# Side-chain preferences of a minibinder against an SCP2 domain-containing protein

The target was an SCP2 domain-containing protein from Actinomycetes.

Target sequence: MRAVLTWMIAVLSNQVAQAPVAGLDAGVALTLTGPGGGTWWIDEAGAFAPANGTVAAHVTAPALTFPDWGTQRSSWRDRDVTITGDAELAARFLDSVNVI

Starting minibinder sequence: SHIKFMLDNFGLDGLIEFIELFIDILKMGLNSDDKEVKEESAVPADIIVDAFKGEKKYEQADGLLKDLKKAYNDMDFDKMISLVEKILNIVKN

All structures and outcomes described here were predicted by computation, and none was tested in the laboratory.

## Step 1. L21D

Binder L21, in helix 2, lay against target A3 and V4. After L21D, the binder was predicted to bind more tightly, and this variant became the baseline. The aspartate hydrogen-bonded to the backbone of target M1, R2, A3 and V4, where a helix begins. Backbone NH groups in a helix's first turn lack their usual partners, so the carboxylate probably helped by capping them.

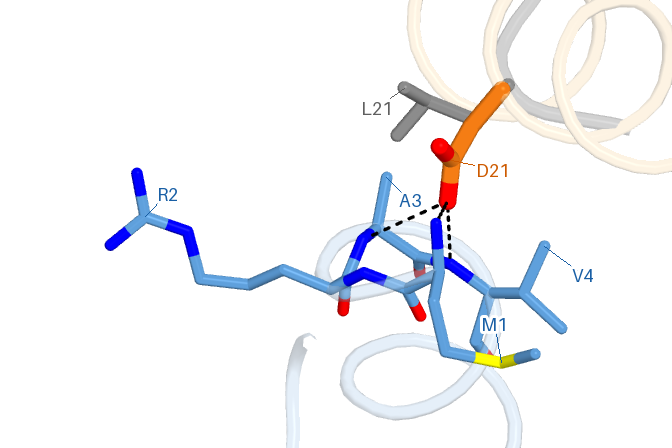
L21D beside target M1, R2, A3 and V4, with the old side chain in gray, the new one in orange and target residues in blue. The close-ups each come from a single predicted structure, whose polar contacts are dashed; the description keeps to bonds found in a majority of the models.

## Step 2. F5Y+D21E+V43F

Binder F5, in helix 1, contacted target A10, V11 and N14; D21 capped the target helix; and V43, in helix 3, rested on target P67 and D68. F5Y+D21E+V43F was predicted to be a large setback and was discarded. The complex could not be modelled reliably, so its contacts were unknown. A longer acid may have misplaced the cap, or the larger side chains may have crowded the interface.

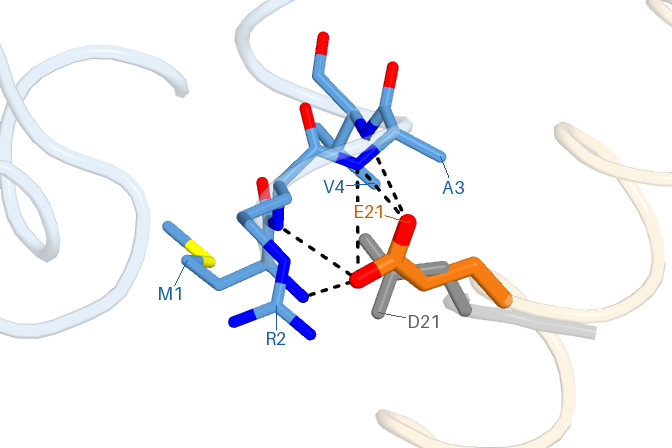
D21E shown with target M1, R2, A3 and V4.

## Step 3. F22Y+E40R+D50Y

Binder F22, in helix 2, touched target V4 and W7. In helix 3, binder E40 met target L64 and T65 and paired with R79 near the like-charged D68, while binder D50 paired with target R73. The prediction for F22Y+E40R+D50Y was a loss of binding, and the baseline stood.

Binder Y22 retained only target V4, and Y50 exchanged the salt bridge for contact with target I100. Binder R40 paired with target D68 but approached R79, trading one repulsion for another. Any of these changes could have contributed.

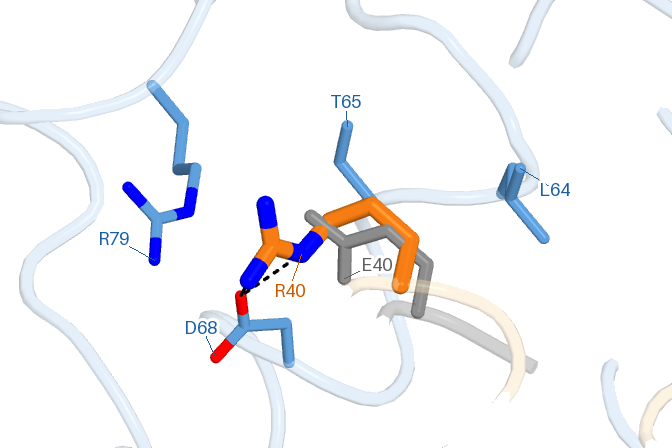
E40R shown with target L64, T65, D68 and R79.

## Step 4. D21M+V43H+D46E

Binder D21 supplied the cap, V43 covered target P67 and D68, and D46, in helix 3, held target R73 through a salt bridge and a backbone hydrogen bond. With D21M+V43H+D46E, the binder was expected to bind far less avidly, and the mutations were dropped. No dependable bound structure emerged. Methionine cannot reproduce a carboxylate cap, although its effect could not be separated from the others.

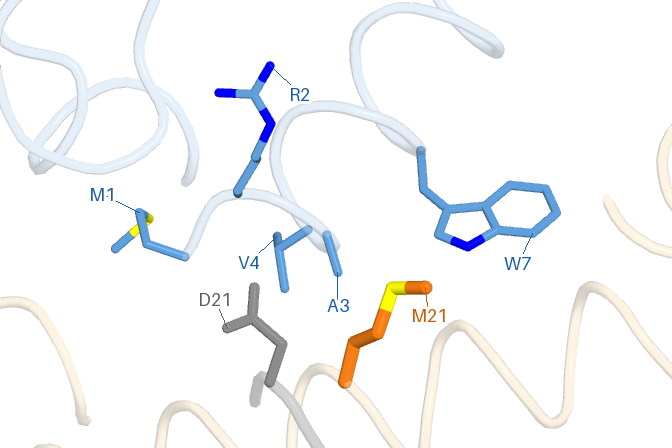
D21M shown with target M1, R2, A3, V4 and W7.

## Step 5. F22V+P44F

Binder F22 touched target V4 and W7, whereas P44, in helix 3, made no lasting contact with the target. After F22V+P44F, predicted binding was much tighter, and both mutations entered the baseline.

Binder V22 only grazed target V4, but F44 reached target M1, V4, L64 and P67. The ring plausibly filled a hydrophobic gap between two target segments, and removing proline may have steadied the binder helix. The smaller valine may also have made room, so the credit belonged to the pair.

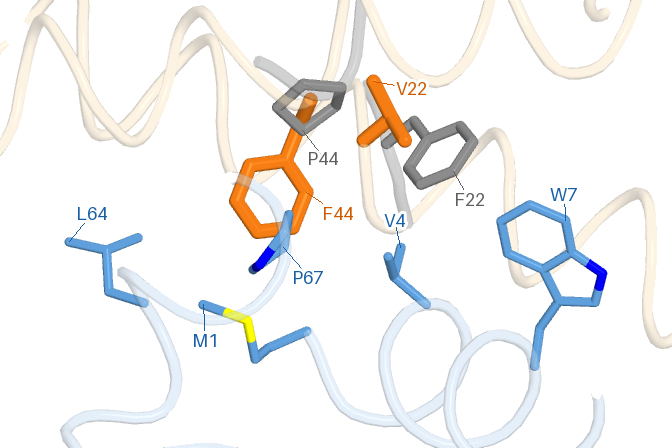
F22V+P44F shown with target M1, V4, W7, L64 and P67.

## Step 6. A51I

Binder A51, in helix 3, scarcely reached target W7. A51I was predicted to be an improvement and was carried forward. The isoleucine settled against W7, and binder F18 regained a contact with target A3. The larger aliphatic side chain probably helped bury an indole surface that alanine had been too short to cover.

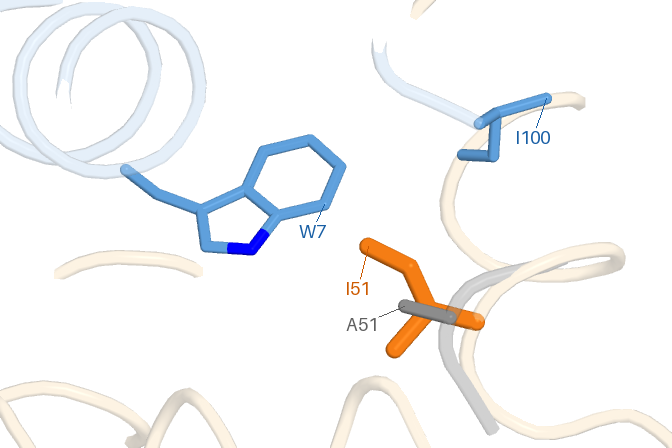
A51I shown with target W7 and I100.

## Step 7. I51Y

Binder I51, now resting on target W7, was changed to tyrosine. The computed result for I51Y was a large loss of binding, so isoleucine stayed. The tyrosine still touched W7 and added a hydrogen bond to the backbone of target V99, but binder M28 and V37 both lost target L64. The bulky ring may have shifted the binder at a cost that the hydrogen bond could not repay.

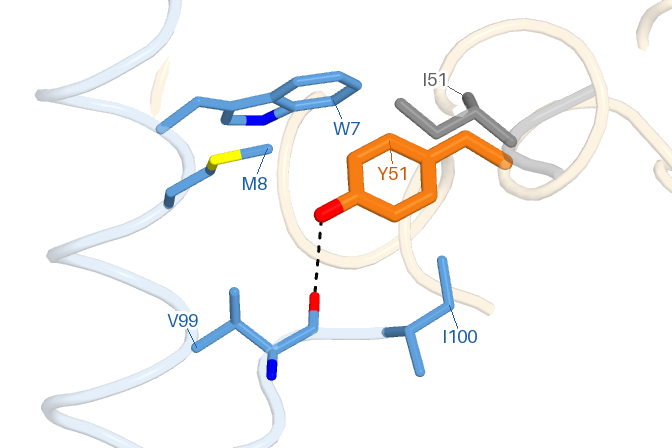
I51Y shown with target W7, M8, V99 and I100.

## Step 8. I47F

Binder I47, in helix 3, contacted target W7 and P67. With I47F, the binder was expected to bind about as before, and the baseline was retained. The ring touched target V4, W7, M8, T71 and I100 but left P67, and binder D46 lost its packing against target R73. Gains and losses may have cancelled despite the wider reach.

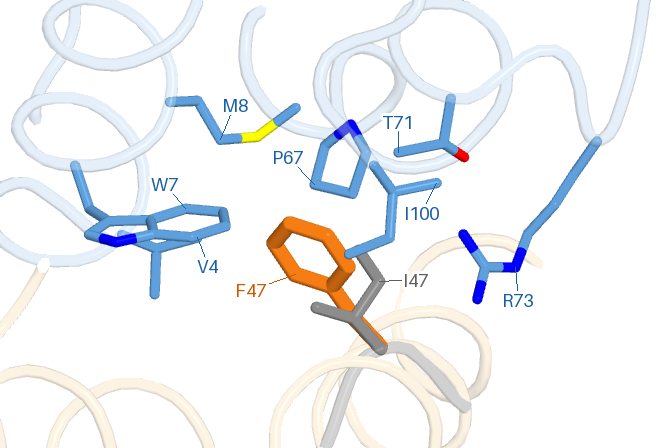
I47F shown with target V4, W7, M8, P67, T71, R73 and I100.

## Step 9. M28W+V43S

Binder M28, in helix 2, leaned on target L64, and V43 on target P67 and D68. After M28W+V43S, modelled binding was much looser, and neither mutation was kept. The tryptophan still met L64, while the serine hydrogen-bonded to D68 but gave up valine's packing. Lost nonpolar cover over target P67 was one plausible cause, and the bulk of tryptophan another.

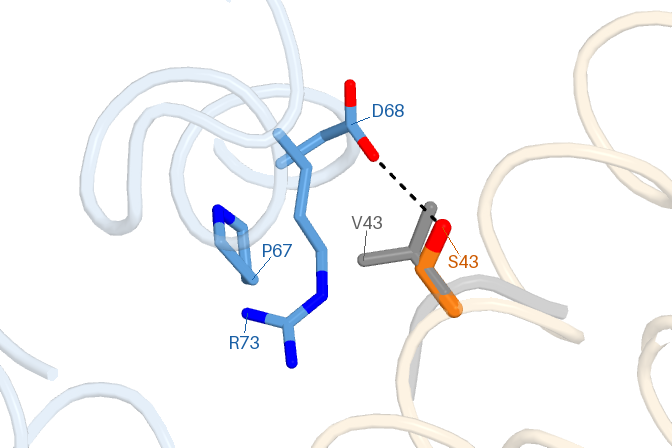
V43S shown with target P67, D68 and R73.

## Step 10. E40Y

Binder E40 lay against target L64, T65 and D68 and formed a salt bridge with R79. E40Y was predicted to make little difference and was not adopted. The tyrosine touched all of these target residues without carrying a charge. Relief from repulsion by D68 may have roughly balanced the lost attraction to R79.

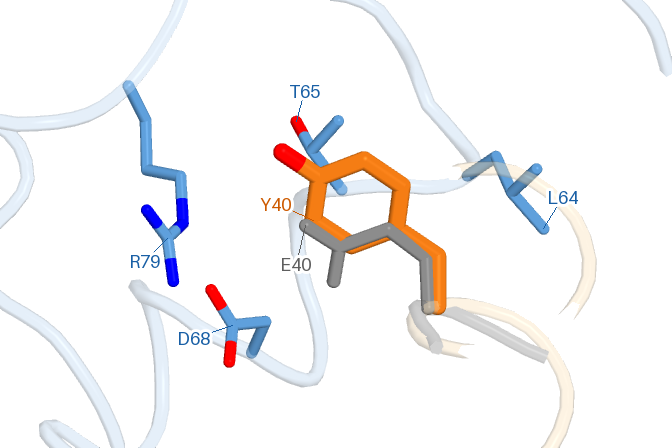
E40Y shown with target L64, T65, D68 and R79.

## Step 11. E17W+F18W+D21V

In binder helix 2, E17 touched target A3, F18 touched target A3, V4 and W7, and D21 bonded to the backbone of target M1, R2 and A3. The prediction for E17W+F18W+D21V was a large loss, leaving the baseline unchanged. The binder could not be placed with any certainty. Valine cannot cap a helix through its side chain, and the adjacent tryptophans may also have been too large.

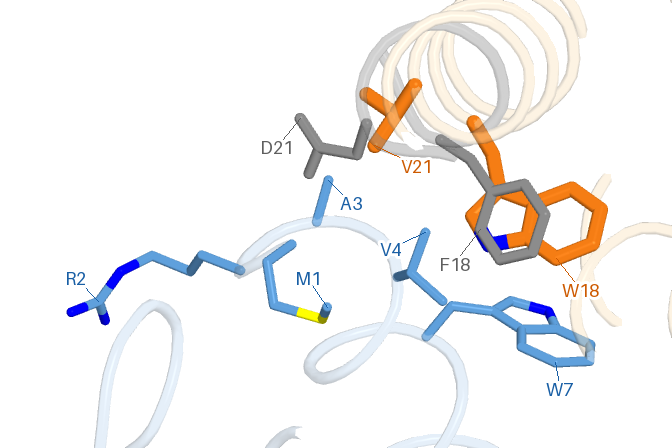
F18W+D21V shown with target M1, R2, A3, V4 and W7.

## Step 12. F18A+E36G

Binder F18 covered target A3, V4 and W7, while E36, in helix 3, only brushed target T65. With F18A+E36G, the binder was expected to bind less avidly, and the pair was set aside. The alanine kept only target V4, and the glycine made no persistent contact. Uncovering W7 was a likely cost, though glycine could also have destabilized its helix.

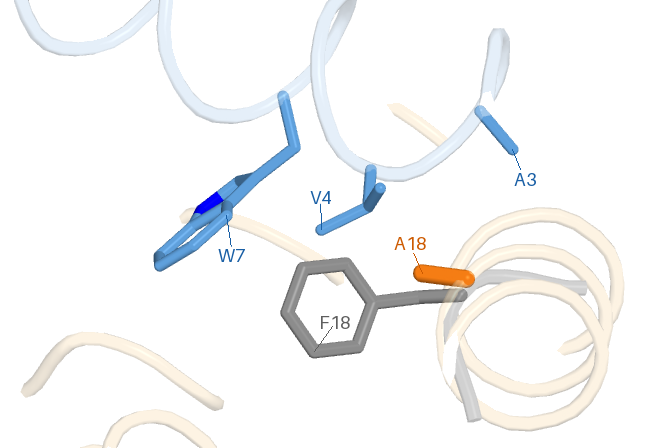
F18A shown with target A3, V4 and W7.

## Step 13. H2V

Binder H2, in helix 1, contacted target W7 and I100. After H2V, the binder was predicted to bind more loosely, so histidine remained. The valine reached only W7. Binder D46, I47 and D50 also lost packing against target R73, W7 and I100, respectively, which suggested that the mutation had loosened the neighbouring interface.

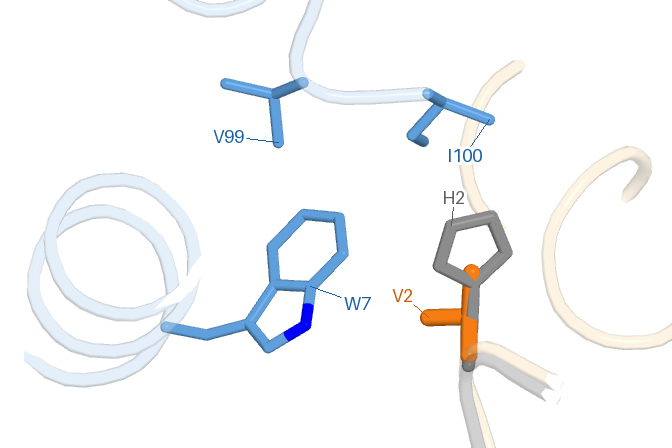
H2V shown with target W7, V99 and I100.

## Step 14. H2N+E40L+F44H

Binder H2 touched target W7 and I100; E40 met target L64, T65, D68 and R79; and F44 spanned target M1, V4, L64 and P67. H2N+E40L+F44H was predicted to be roughly neutral and was not carried forward.

On the target, the asparagine kept W7, the histidine kept V4 and P67, and the leucine kept L64, T65 and D68. Binder E36 and E39 took over pairing with target R79. A benefit at position 40 may have masked losses at the other two.

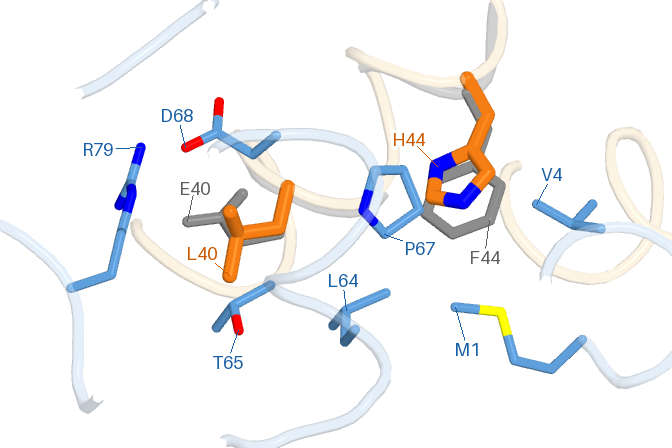
E40L+F44H shown with target M1, V4, L64, T65, P67, D68 and R79.

## Step 15. F44M

Binder F44, lying against target M1, V4, L64 and P67, was next mutated alone. The computed result for F44M was essentially no change, and the baseline held. The methionine contacted only V4 and P67, while binder D21 and I25 gained contacts with target V4. An aromatic ring therefore seemed unnecessary at this position.

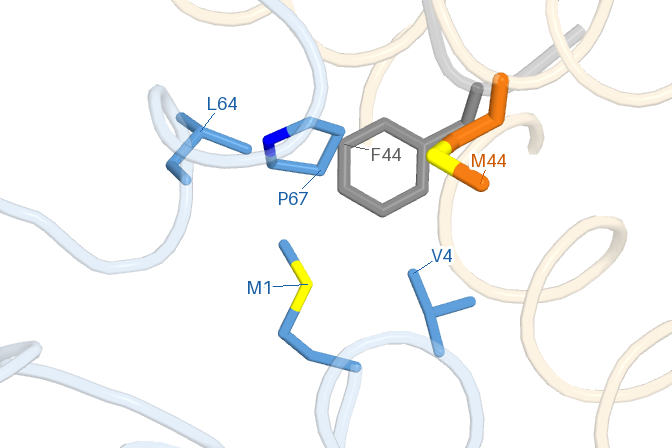
F44M shown with target M1, V4, L64 and P67.

## Step 16. E40L+F44L+I51L

In binder helix 3, E40 sat by target L64, T65, D68 and R79, F44 by target M1, V4, L64 and P67, and I51 by target W7. With E40L+F44L+I51L, the binder was expected to bind more avidly, and this variant became the baseline.

Binder L40 contacted target L64, T65 and D68 without charge repulsion, while binder E36 paired with target R79. Binder L44 retained target V4 and P67, and L51 reached target I100 as well as W7. Better charge placement, altered packing and leucine's preference for helices could each have helped.

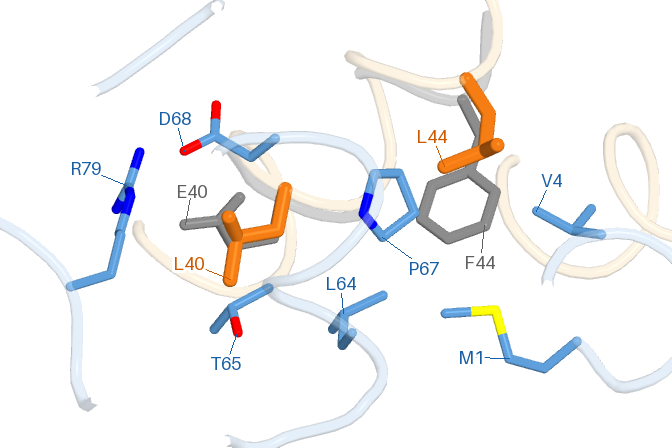
E40L+F44L shown with target M1, V4, L64, T65, P67, D68 and R79.

## The resulting design and what the predictions favored

The best design overall came from step 16. It differed from the start by L21D+F22V+E40L+P44L+A51L and ranked far above it in predicted binding.

Final sequence: SHIKFMLDNFGLDGLIEFIEDVIDILKMGLNSDDKEVKELSAVLADIIVDLFKGEKKYEQADGLLKDLKKAYNDMDFDKMISLVEKILNIVKN

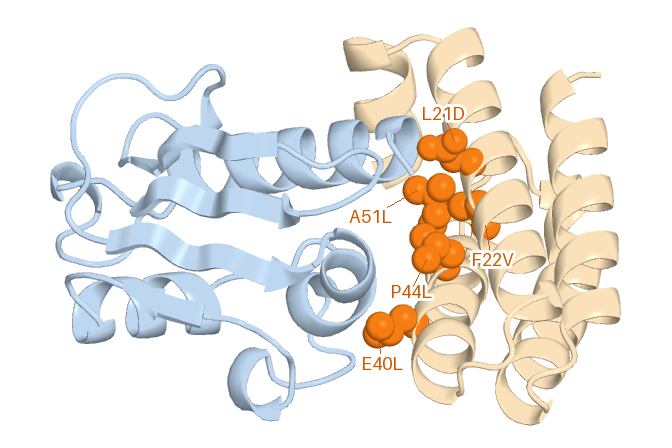
The whole final complex, with the target in pale blue, the binder in pale orange and side chains that differ from the start as orange spheres.

The predictions favored a hydrophobic core around target W7, enclosed by binder H2, M6, F10, F18 and a medium-sized aliphatic residue at position 51. Binder F5 extended this surface over target A10, V11 and N14. Nearby, they favored keeping binder V43 over target P67 and a side chain at position 44 that reached both V4 and P67 on the target. Phenylalanine, methionine and leucine all served there, and binder position 47 accepted isoleucine or phenylalanine.

Among polar contacts, the clearest preference was for aspartate at binder position 21, capping the target helix. The best design also paired binder D46 and D50 with target R73, and binder E36 with target R79, leaving an uncharged leucine at position 40 beside target D68.

The predictions argued directly against tyrosine at binder position 51 and valine at position 2. They also disfavored every variant that replaced binder D21, V43 or F18, although these mutations always came with others. Neither an added hydrogen bond nor a wider set of contacts improved predicted binding by itself, and side chains appeared most useful when their size suited the surrounding packing.